The target is the arsenical resistance operon transcriptional repressor ArsD from Bacteria, in a sequence that may be one domain of it: MKKILIYDPAMCCASGVCGPEVDPLLPRFAGMLAQLEGQGVEVERYNLAQQPIAFAQNTDVRAVLEKEGPEALPLIYIDGELVMQGRYPEMEERGAWVKQARQATAEISSE
The binder is a nanobody, a single antibody domain, numbered sequentially along the chain; its starting sequence was: QVQLQESGGGLVQPGGSLRLSCAASGTIGKFSLLGWYRQAPGKERELVASIFGDGYTHYAESVEGRFTISRDNVKNTLYLQMNSLKPEDTAMYYCRDILRDSWGQGTQVTVSS

Structure prediction before any mutation:
């Protein structure tokens, strides 16, 4: 795993304008991203409320939004492949991604 | 909050033209992605065309070269110019603010001899 790319829904409204109920997965996901960065993974993240241009300029993201709407968010790409949409990873999935990134680093080092 | 209202549908003969309009009640903004969709009887709703606020457009293959999407950001209005209409273009046409997931109520287009 060299890069993770996240397209988030609009989340930054205190009045509930940003959308649904608070999801406890959000702090845990941020923690996983910090751990991946510490392992040398490039992390790139866009928020629909703050960076809408990024959503329209990515052809794959634009096509998903055209078909399914913003409820398809978040969109999560690992090394250019869409691996998750409409939700954030649960504990086991987060563990698997951290392990996958660690294994990629170990392989590079053994060469 | 944006409310969308389509107009310009109707009955037209094959080979004819129609121009659809979609008026927005609020500010759309230059960083919006707007689109026209259609739903024929018994089919799923499909994208016809989309336009980003900087003018980039995308067309369904079935309408490319015949339909033209455009927008007027001052008037907050989206347009669809439909030329060389075919019976298979018969559908309910909807406008959408894609990023806000806001839909109009639709306007019927019927292409029949």

Every structure and every outcome described here is a model's computed opinion of the interface; nothing was measured at the bench.

The modelled site on the target was mostly helical. One side was greasy, with Pro52, Ile53, Phe55, Ala56 and Leu65, joined by Leu48 from a loop. The other was charged, with Arg62, Glu66 and Glu68, and ended near Gly69 and Pro70. The nanobody met it with its three variable loops (CDRs) and part of its framework. In CDR1, binder Phe31 lay against target Pro52 and Ile53, and Leu33 against Arg62. In CDR2, Ser50 hydrogen-bonded through its side chain to Arg62 and Glu66, Phe52 sat on Ile53 and Ala56, Tyr56 used its backbone to bond Arg62, and His58 bonded Glu66. In CDR3, the side chain of Arg96 reached the backbone of Glu66, Ile98 covered Leu65 and Glu66, Leu99 touched Leu48, and Asp101 rested on Pro70. Framework residues Tyr37 and Leu47 also contacted Glu66, Tyr37 bonding its backbone as well. This design was the first baseline, and each variant was compared with the best design up to that point.

The first variant carried L99Q, in CDR3. According to the prediction, it bound the target worse than the baseline, which was kept. Leu99 had rested on target Leu48, whereas the model could not place Gln99 with confidence. A likely reason is that a polar amide suits a greasy neighbour less well than leucine does.

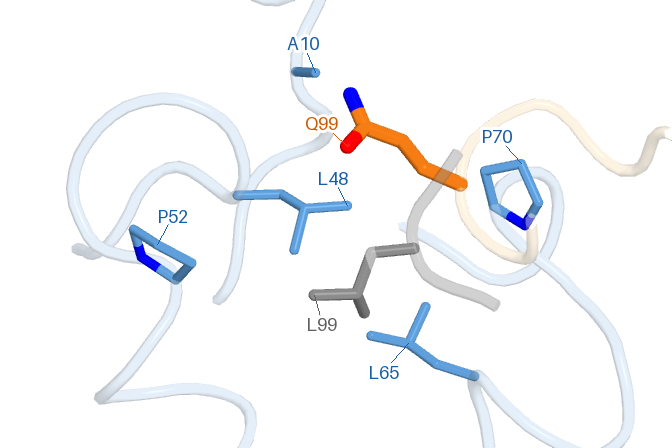
Close-up of L99Q, with the old side chain in gray, the new one in orange and target residues, including Leu48, Pro52 and Leu65, in blue. Only one of the repeated predictions is pictured each time, with dashes for its possible hydrogen bonds; the discussion ignores those that don't recur across predictions.

The next variant combined L33R in CDR1 with Y56F in CDR2. Once both were introduced, the predicted interaction weakened, and the baseline did not change. Leu33 had lain against target Arg62, and Tyr56 had bonded the same arginine through its backbone; neither replacement was placed reliably. Arg33 would have brought positive charge towards a positive residue, a plausible source of trouble, but the two swaps were not separated.

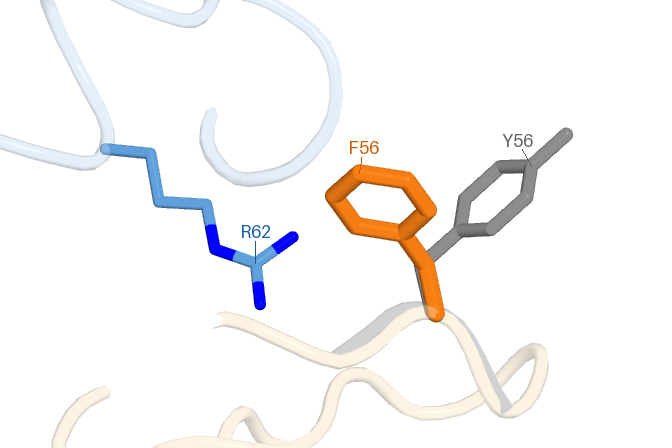
Close-up of Y56F, laid onto the earlier design's pose, beside target Arg62.

S50R and Y56E, both in CDR2, were then tried together. Under this pair, predicted affinity for the target went down, so the baseline stood. The small Ser50 had bonded target Arg62 and Glu66 through its hydroxyl, and the model gave no dependable position for Arg50 or Glu56. Arginine is far larger than serine and may not have fitted there, though the share of each swap is unknown.

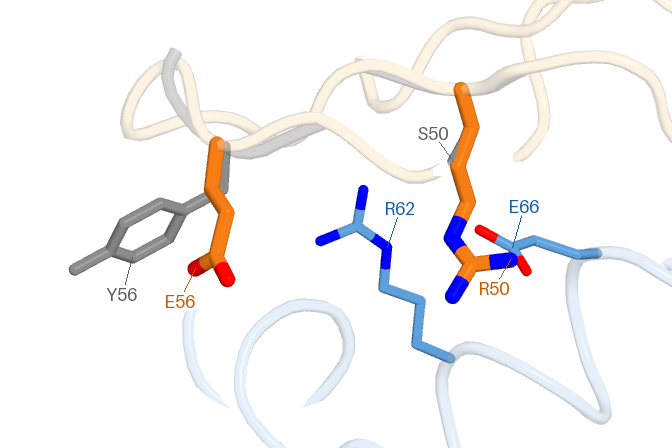
Close-up of S50R and Y56E, laid onto the earlier design's pose, with target Arg62 and Glu66.

Another pair joined L33N in CDR1 to T57Q in CDR2. According to the prediction, this variant bound worse than the baseline, which was retained. Leu33 had packed against target Arg62, while Thr57 had only grazed it. Neither new side chain had a trustworthy placement. Asn33 offers less greasy surface than leucine, which may have mattered, but the pair cannot be untangled.

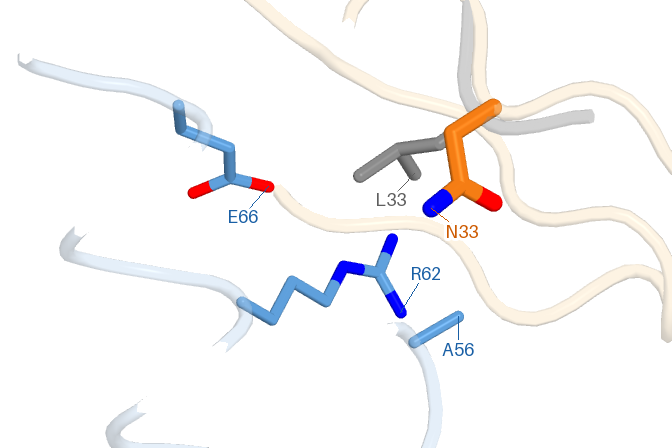
Close-up of L33N, laid onto the earlier design's pose, with target Ala56, Arg62 and Glu66.

R96K, in CDR3, was a single swap that preserved positive charge. Once it was introduced, the predicted interaction weakened, and the baseline was left alone. The side chain of Arg96 had hydrogen-bonded the backbone of target Glu66; Lys96 could not be positioned with confidence. Since the charge was the same, arginine's greater capacity for hydrogen bonding is the likelier difference.

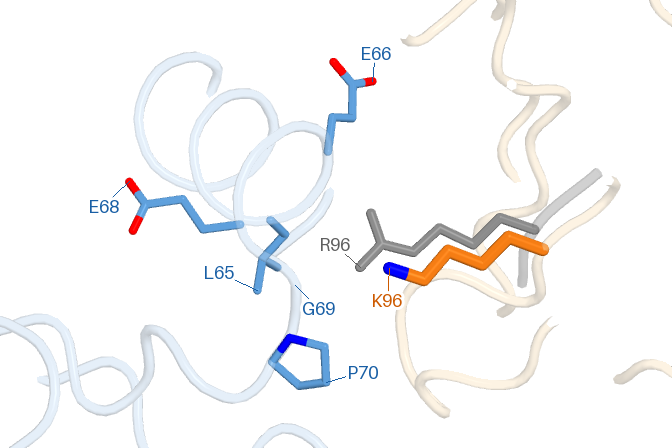
Close-up of R96K, with target Leu65, Glu66, Glu68, Gly69 and Pro70.

F31D replaced an aromatic side chain in CDR1 with a small acidic one. Under F31D, predicted affinity for the target went up by a large margin, and this variant became the baseline. Phe31 had covered target Pro52 and Ile53, while Asp31 touched only Pro52. The listed contacts therefore do not explain the gain: the residue did better while touching less.

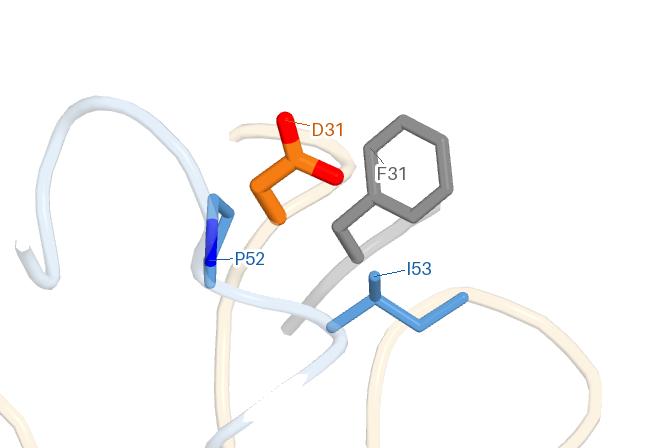
Close-up of F31D, with target Pro52 and Ile53.

With Asp31 in place, S50A was tested in CDR2. According to the prediction, the variant bound far worse than the baseline, which was kept. Ser50 now bonded target Arg62 through its backbone, as well as Arg62 and Glu66 through its side chain. Ala50 was not confidently placed. Alanine is close to serine in size but has no hydroxyl, so the loss of that polar group probably counted.

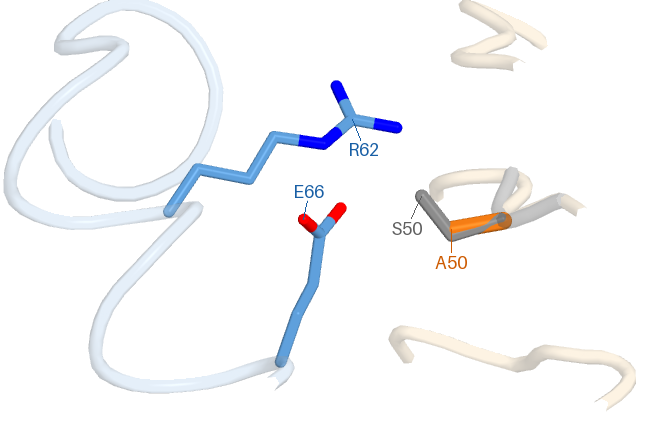
Close-up of S50A, laid onto the earlier design's pose, with target Arg62 and Glu66.

S50I put a branched, greasy side chain at the same position. Once it was introduced, the predicted interaction weakened greatly, and the baseline remained. Again the serine's bonds to target Arg62 and Glu66 had no reliable counterpart. Isoleucine cannot hydrogen-bond through its side chain, and it is bulkier than serine; either property could be at fault.

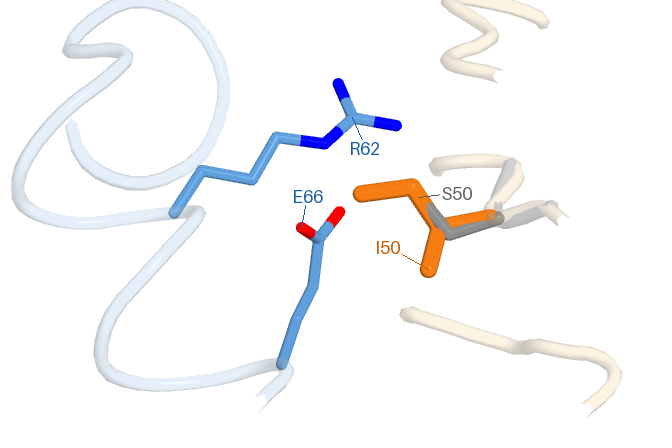
Close-up of S50I, laid onto the earlier design's pose, with target Arg62 and Glu66.

F52Y and Y56L, both in CDR2, came as a pair. Under them, predicted affinity for the target went up, and the double variant became the baseline. Tyr52 held Phe52's contacts with target Pro52, Ile53 and Ala56, and its side chain added a hydrogen bond to the backbone of Ile53. Leu56 retained the backbone bond to Arg62. The added bond is a reasonable explanation, but the swaps were not tested apart.

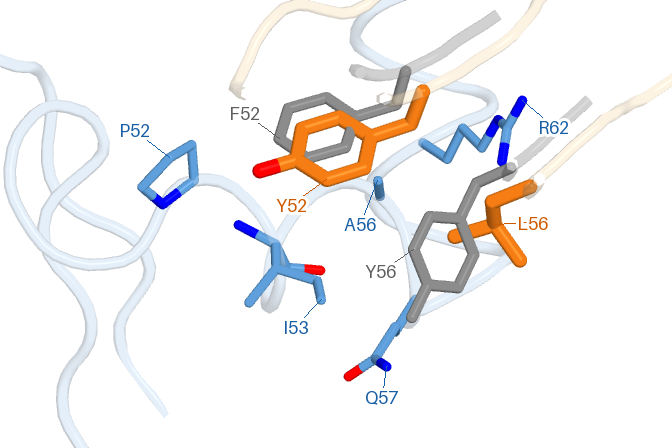
Close-up of F52Y and Y56L, with target Pro52, Ile53, Ala56, Gln57 and Arg62.

T57W placed a large aromatic side chain in CDR2. According to the prediction, this variant bound far worse than the baseline, which was not replaced. Thr57 had made only slight contact with target Arg62, and so did Trp57. The contacts at this position give no reason for so large a drop.

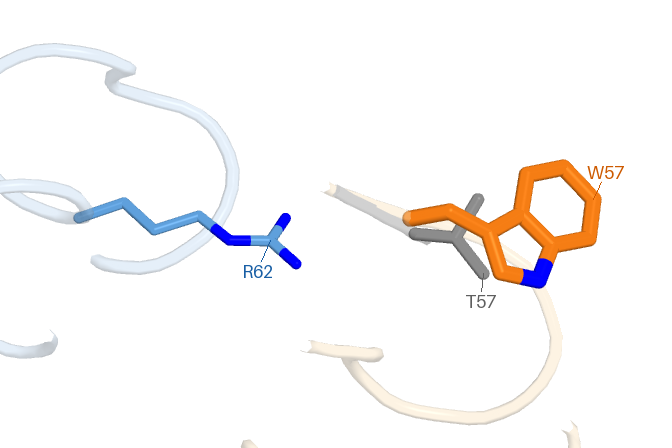
Close-up of T57W, beside target Arg62.

H58N was a swap between two polar residues in CDR2. Once it was introduced, the predicted interaction persisted essentially unaltered, and the baseline kept His58. Both His58 and Asn58 hydrogen-bonded target Glu66 through the side chain. That shared ability probably explains why the exchange made so little difference.

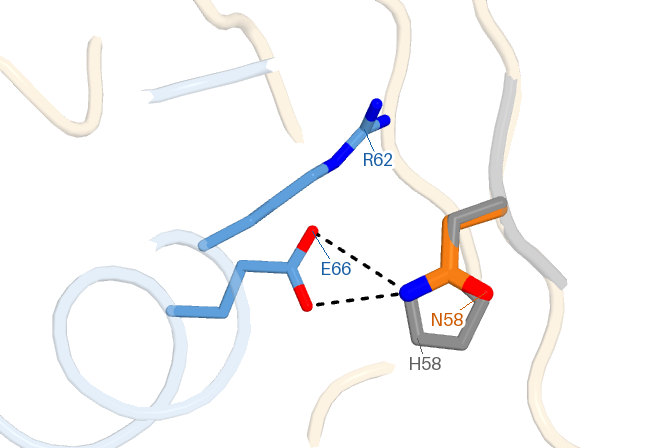
Close-up of H58N, with target Arg62 and Glu66.

Y52W exchanged one aromatic residue for a larger one in CDR2. Under Y52W, predicted affinity went down sharply, and the baseline was unchanged. Tyr52 had packed on target Pro52, Ile53 and Ala56 and bonded the backbone of Ile53, but Trp52 had no dependable placement. Aromatic character alone was evidently not enough in the model; tryptophan's extra size may have been the obstacle.

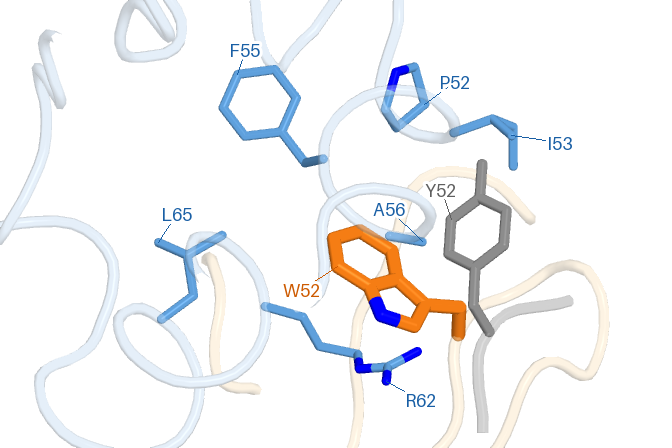
Close-up of Y52W, with target Pro52, Ile53, Phe55, Ala56, Arg62 and Leu65.

D31N in CDR1 was combined with Y52F in CDR2. According to the prediction, the double variant bound far worse than the baseline, which was retained. Asp31 had touched target Pro52, and Tyr52 had bonded the backbone of Ile53; neither new side chain was confidently located. One swap removed a negative charge and the other a hydroxyl, and the result cannot be assigned to either.

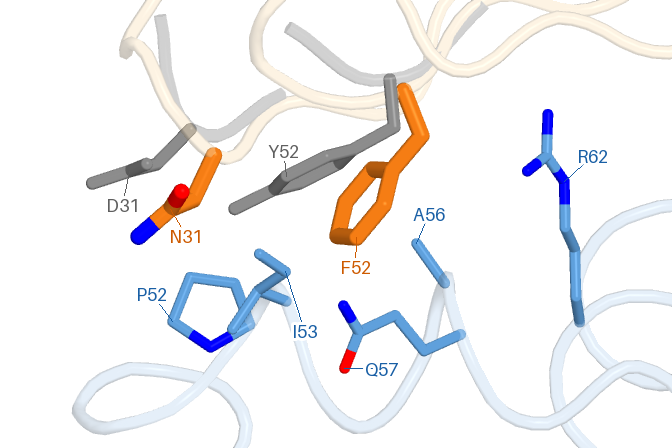
Close-up of Y52F and D31N, laid onto the earlier design's pose, with target Pro52, Ile53, Ala56, Gln57 and Arg62.

S50E set an acidic side chain at the serine position in CDR2. Once it was introduced, the predicted interaction weakened greatly, and the baseline stayed in force. Ser50 had bonded both target Arg62 and Glu66, while Glu50 was not placed reliably. An acid might be expected to suit Arg62, but it would also approach the like-charged Glu66, which may have cancelled any benefit.

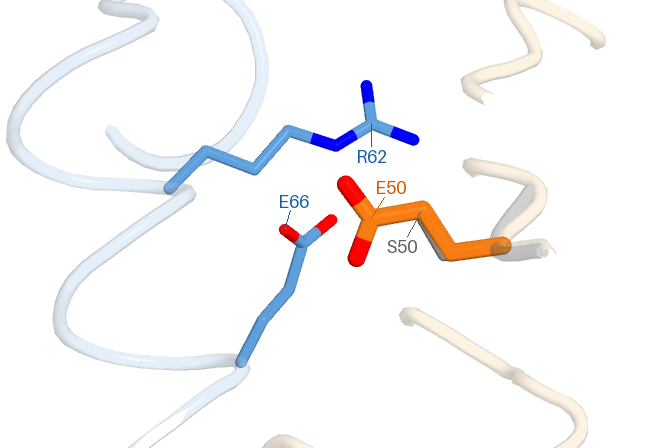
Close-up of S50E, laid onto the earlier design's pose, with target Arg62 and Glu66.

L99F, in CDR3, traded a greasy side chain for a larger aromatic one. Under L99F, predicted affinity for the target went up, and the variant became the baseline. Leu99 had touched only target Leu48; Phe99 lay against Leu48, Pro52, Phe55 and Leu65. The broader greasy contact is the likely reason.

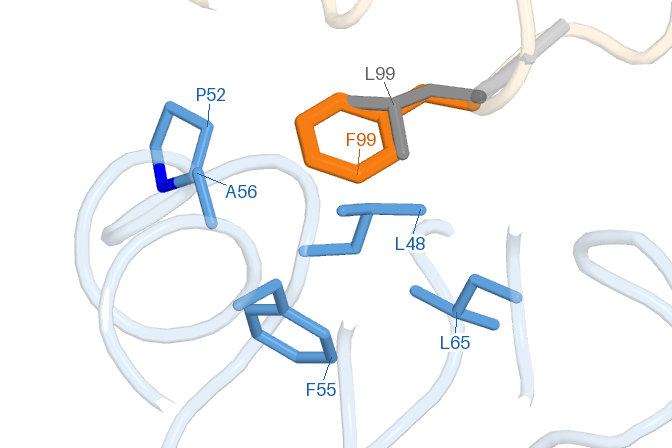
Close-up of L99F, with target Leu48, Pro52, Phe55, Ala56 and Leu65.

D31K reversed the charge at the CDR1 position. According to the prediction, the variant bound far worse than the baseline, which was kept. Asp31 had touched target Pro52. Lys31 instead contacted Glu66, Glu68 and Gly69 and bonded the backbone of Lys67. Those look like suitable partners for a lysine, so the new contacts do not account for the decline.

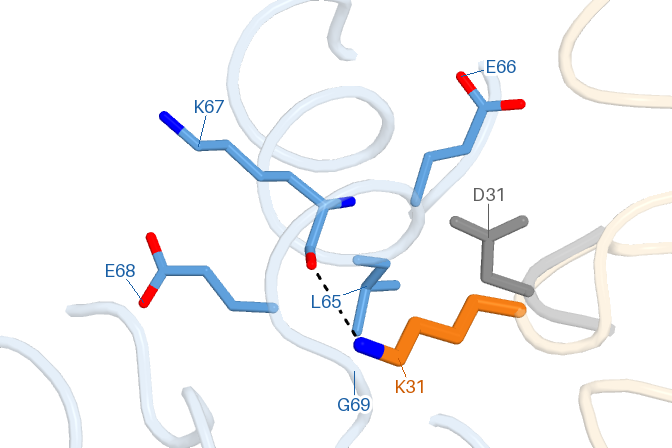
Close-up of D31K, with the old binder laid onto the new pose, and target Leu65, Glu66, Lys67, Glu68 and Gly69.

Y52F in CDR2 was paired with R96G in CDR3. Once both were introduced, the predicted interaction weakened greatly, and the baseline held. Phe52 still packed on target Pro52, Ile53 and Ala56 but lacked the bond to the backbone of Ile53. Gly96 kept no steady contact in place of arginine's bond to the backbone of Glu66, and Ser50 lost its backbone bond to Arg62. Lost hydrogen bonding fits the result, without showing which swap cost more.

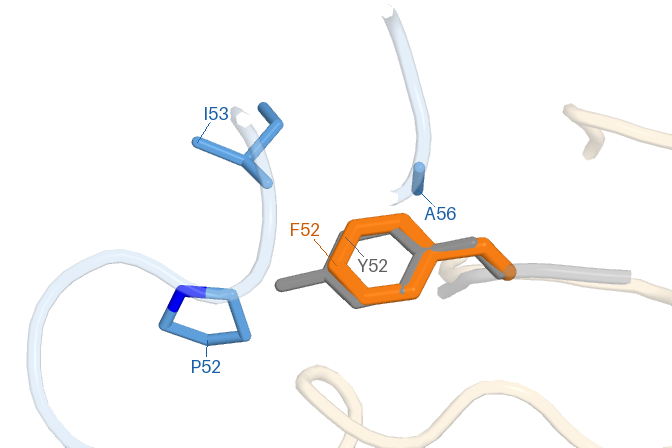
Close-up of Y52F, with target Pro52, Ile53 and Ala56.

S50G and L56M were introduced together in CDR2. Under this pair, predicted affinity for the target went down sharply, and the baseline was not displaced. Ser50 had bonded target Arg62 and Glu66; Leu56 had packed on Ala56 and Gln57 while its backbone bonded Arg62. Neither replacement was positioned with confidence. Glycine has no side chain to replace serine's bonds, a probable handicap, but the part played by Met56 is unknown.

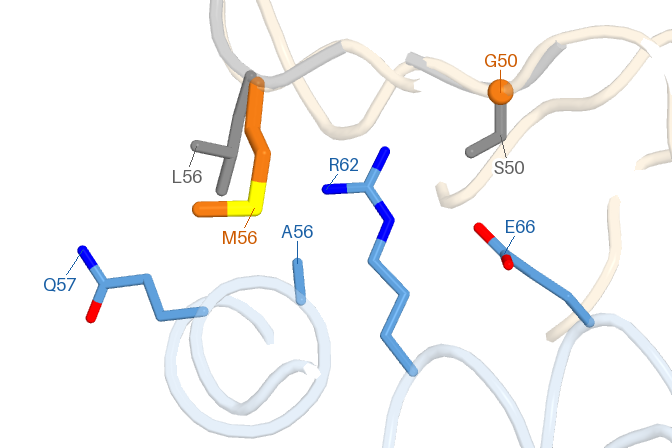
Close-up of L56M and S50G, laid onto the earlier design's pose, with target Ala56, Gln57, Arg62 and Glu66.

The overall best design was therefore the L99F variant, which also carried F31D, F52Y and Y56L, and was predicted to bind far better than the starting nanobody: QVQLQESGGGLVQPGGSLRLSCAASGTIGKDSLLGWYRQAPGKERELVASIYGDGLTHYAESVEGRFTISRDNVKNTLYLQMNSLKPEDTAMYYCRDIFRDSWGQGTQVTVSS

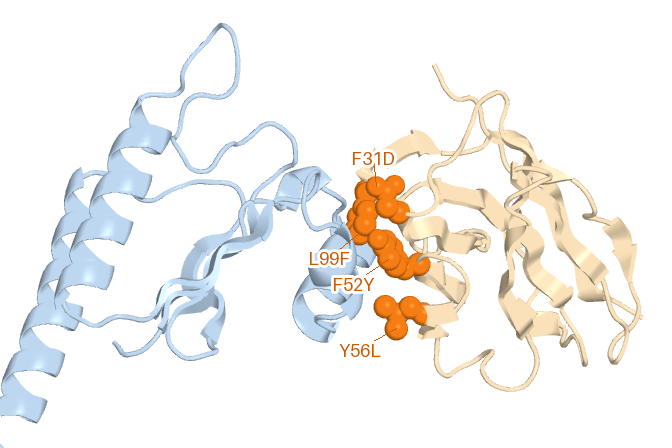
The whole complex, with the target in pale blue, the binder in pale orange and the side chains that differ from the start as orange spheres.

For this target, the predictions favor a binder that matches both halves of the site. Against the greasy side, position 99 favored a large aromatic: phenylalanine over leucine, and leucine over polar glutamine. Position 52 favored tyrosine, which can pack and hydrogen-bond at once. Tryptophan fared badly there, while the evidence against phenylalanine always came with a second swap.

Against the charged side, position 50 called for serine, small and able to hydrogen-bond. Alanine, isoleucine and glutamate each failed alone, and arginine and glycine failed in pairs. Position 96 favored arginine; lysine was a poor substitute even with the same charge, and glycine did badly in company. Position 58 accepted histidine or asparagine, both able to bond Glu66.

Position 31 favored aspartate over phenylalanine and, strongly, over lysine, for reasons the contacts leave open; asparagine was tried only alongside Y52F. Leucine served at position 56 beside Tyr52, though its own contribution was never isolated. Leu33 was best left in place on present evidence, since both alternatives came in pairs. At position 57, tryptophan is to be avoided, and glutamine has only a paired, unfavorable result.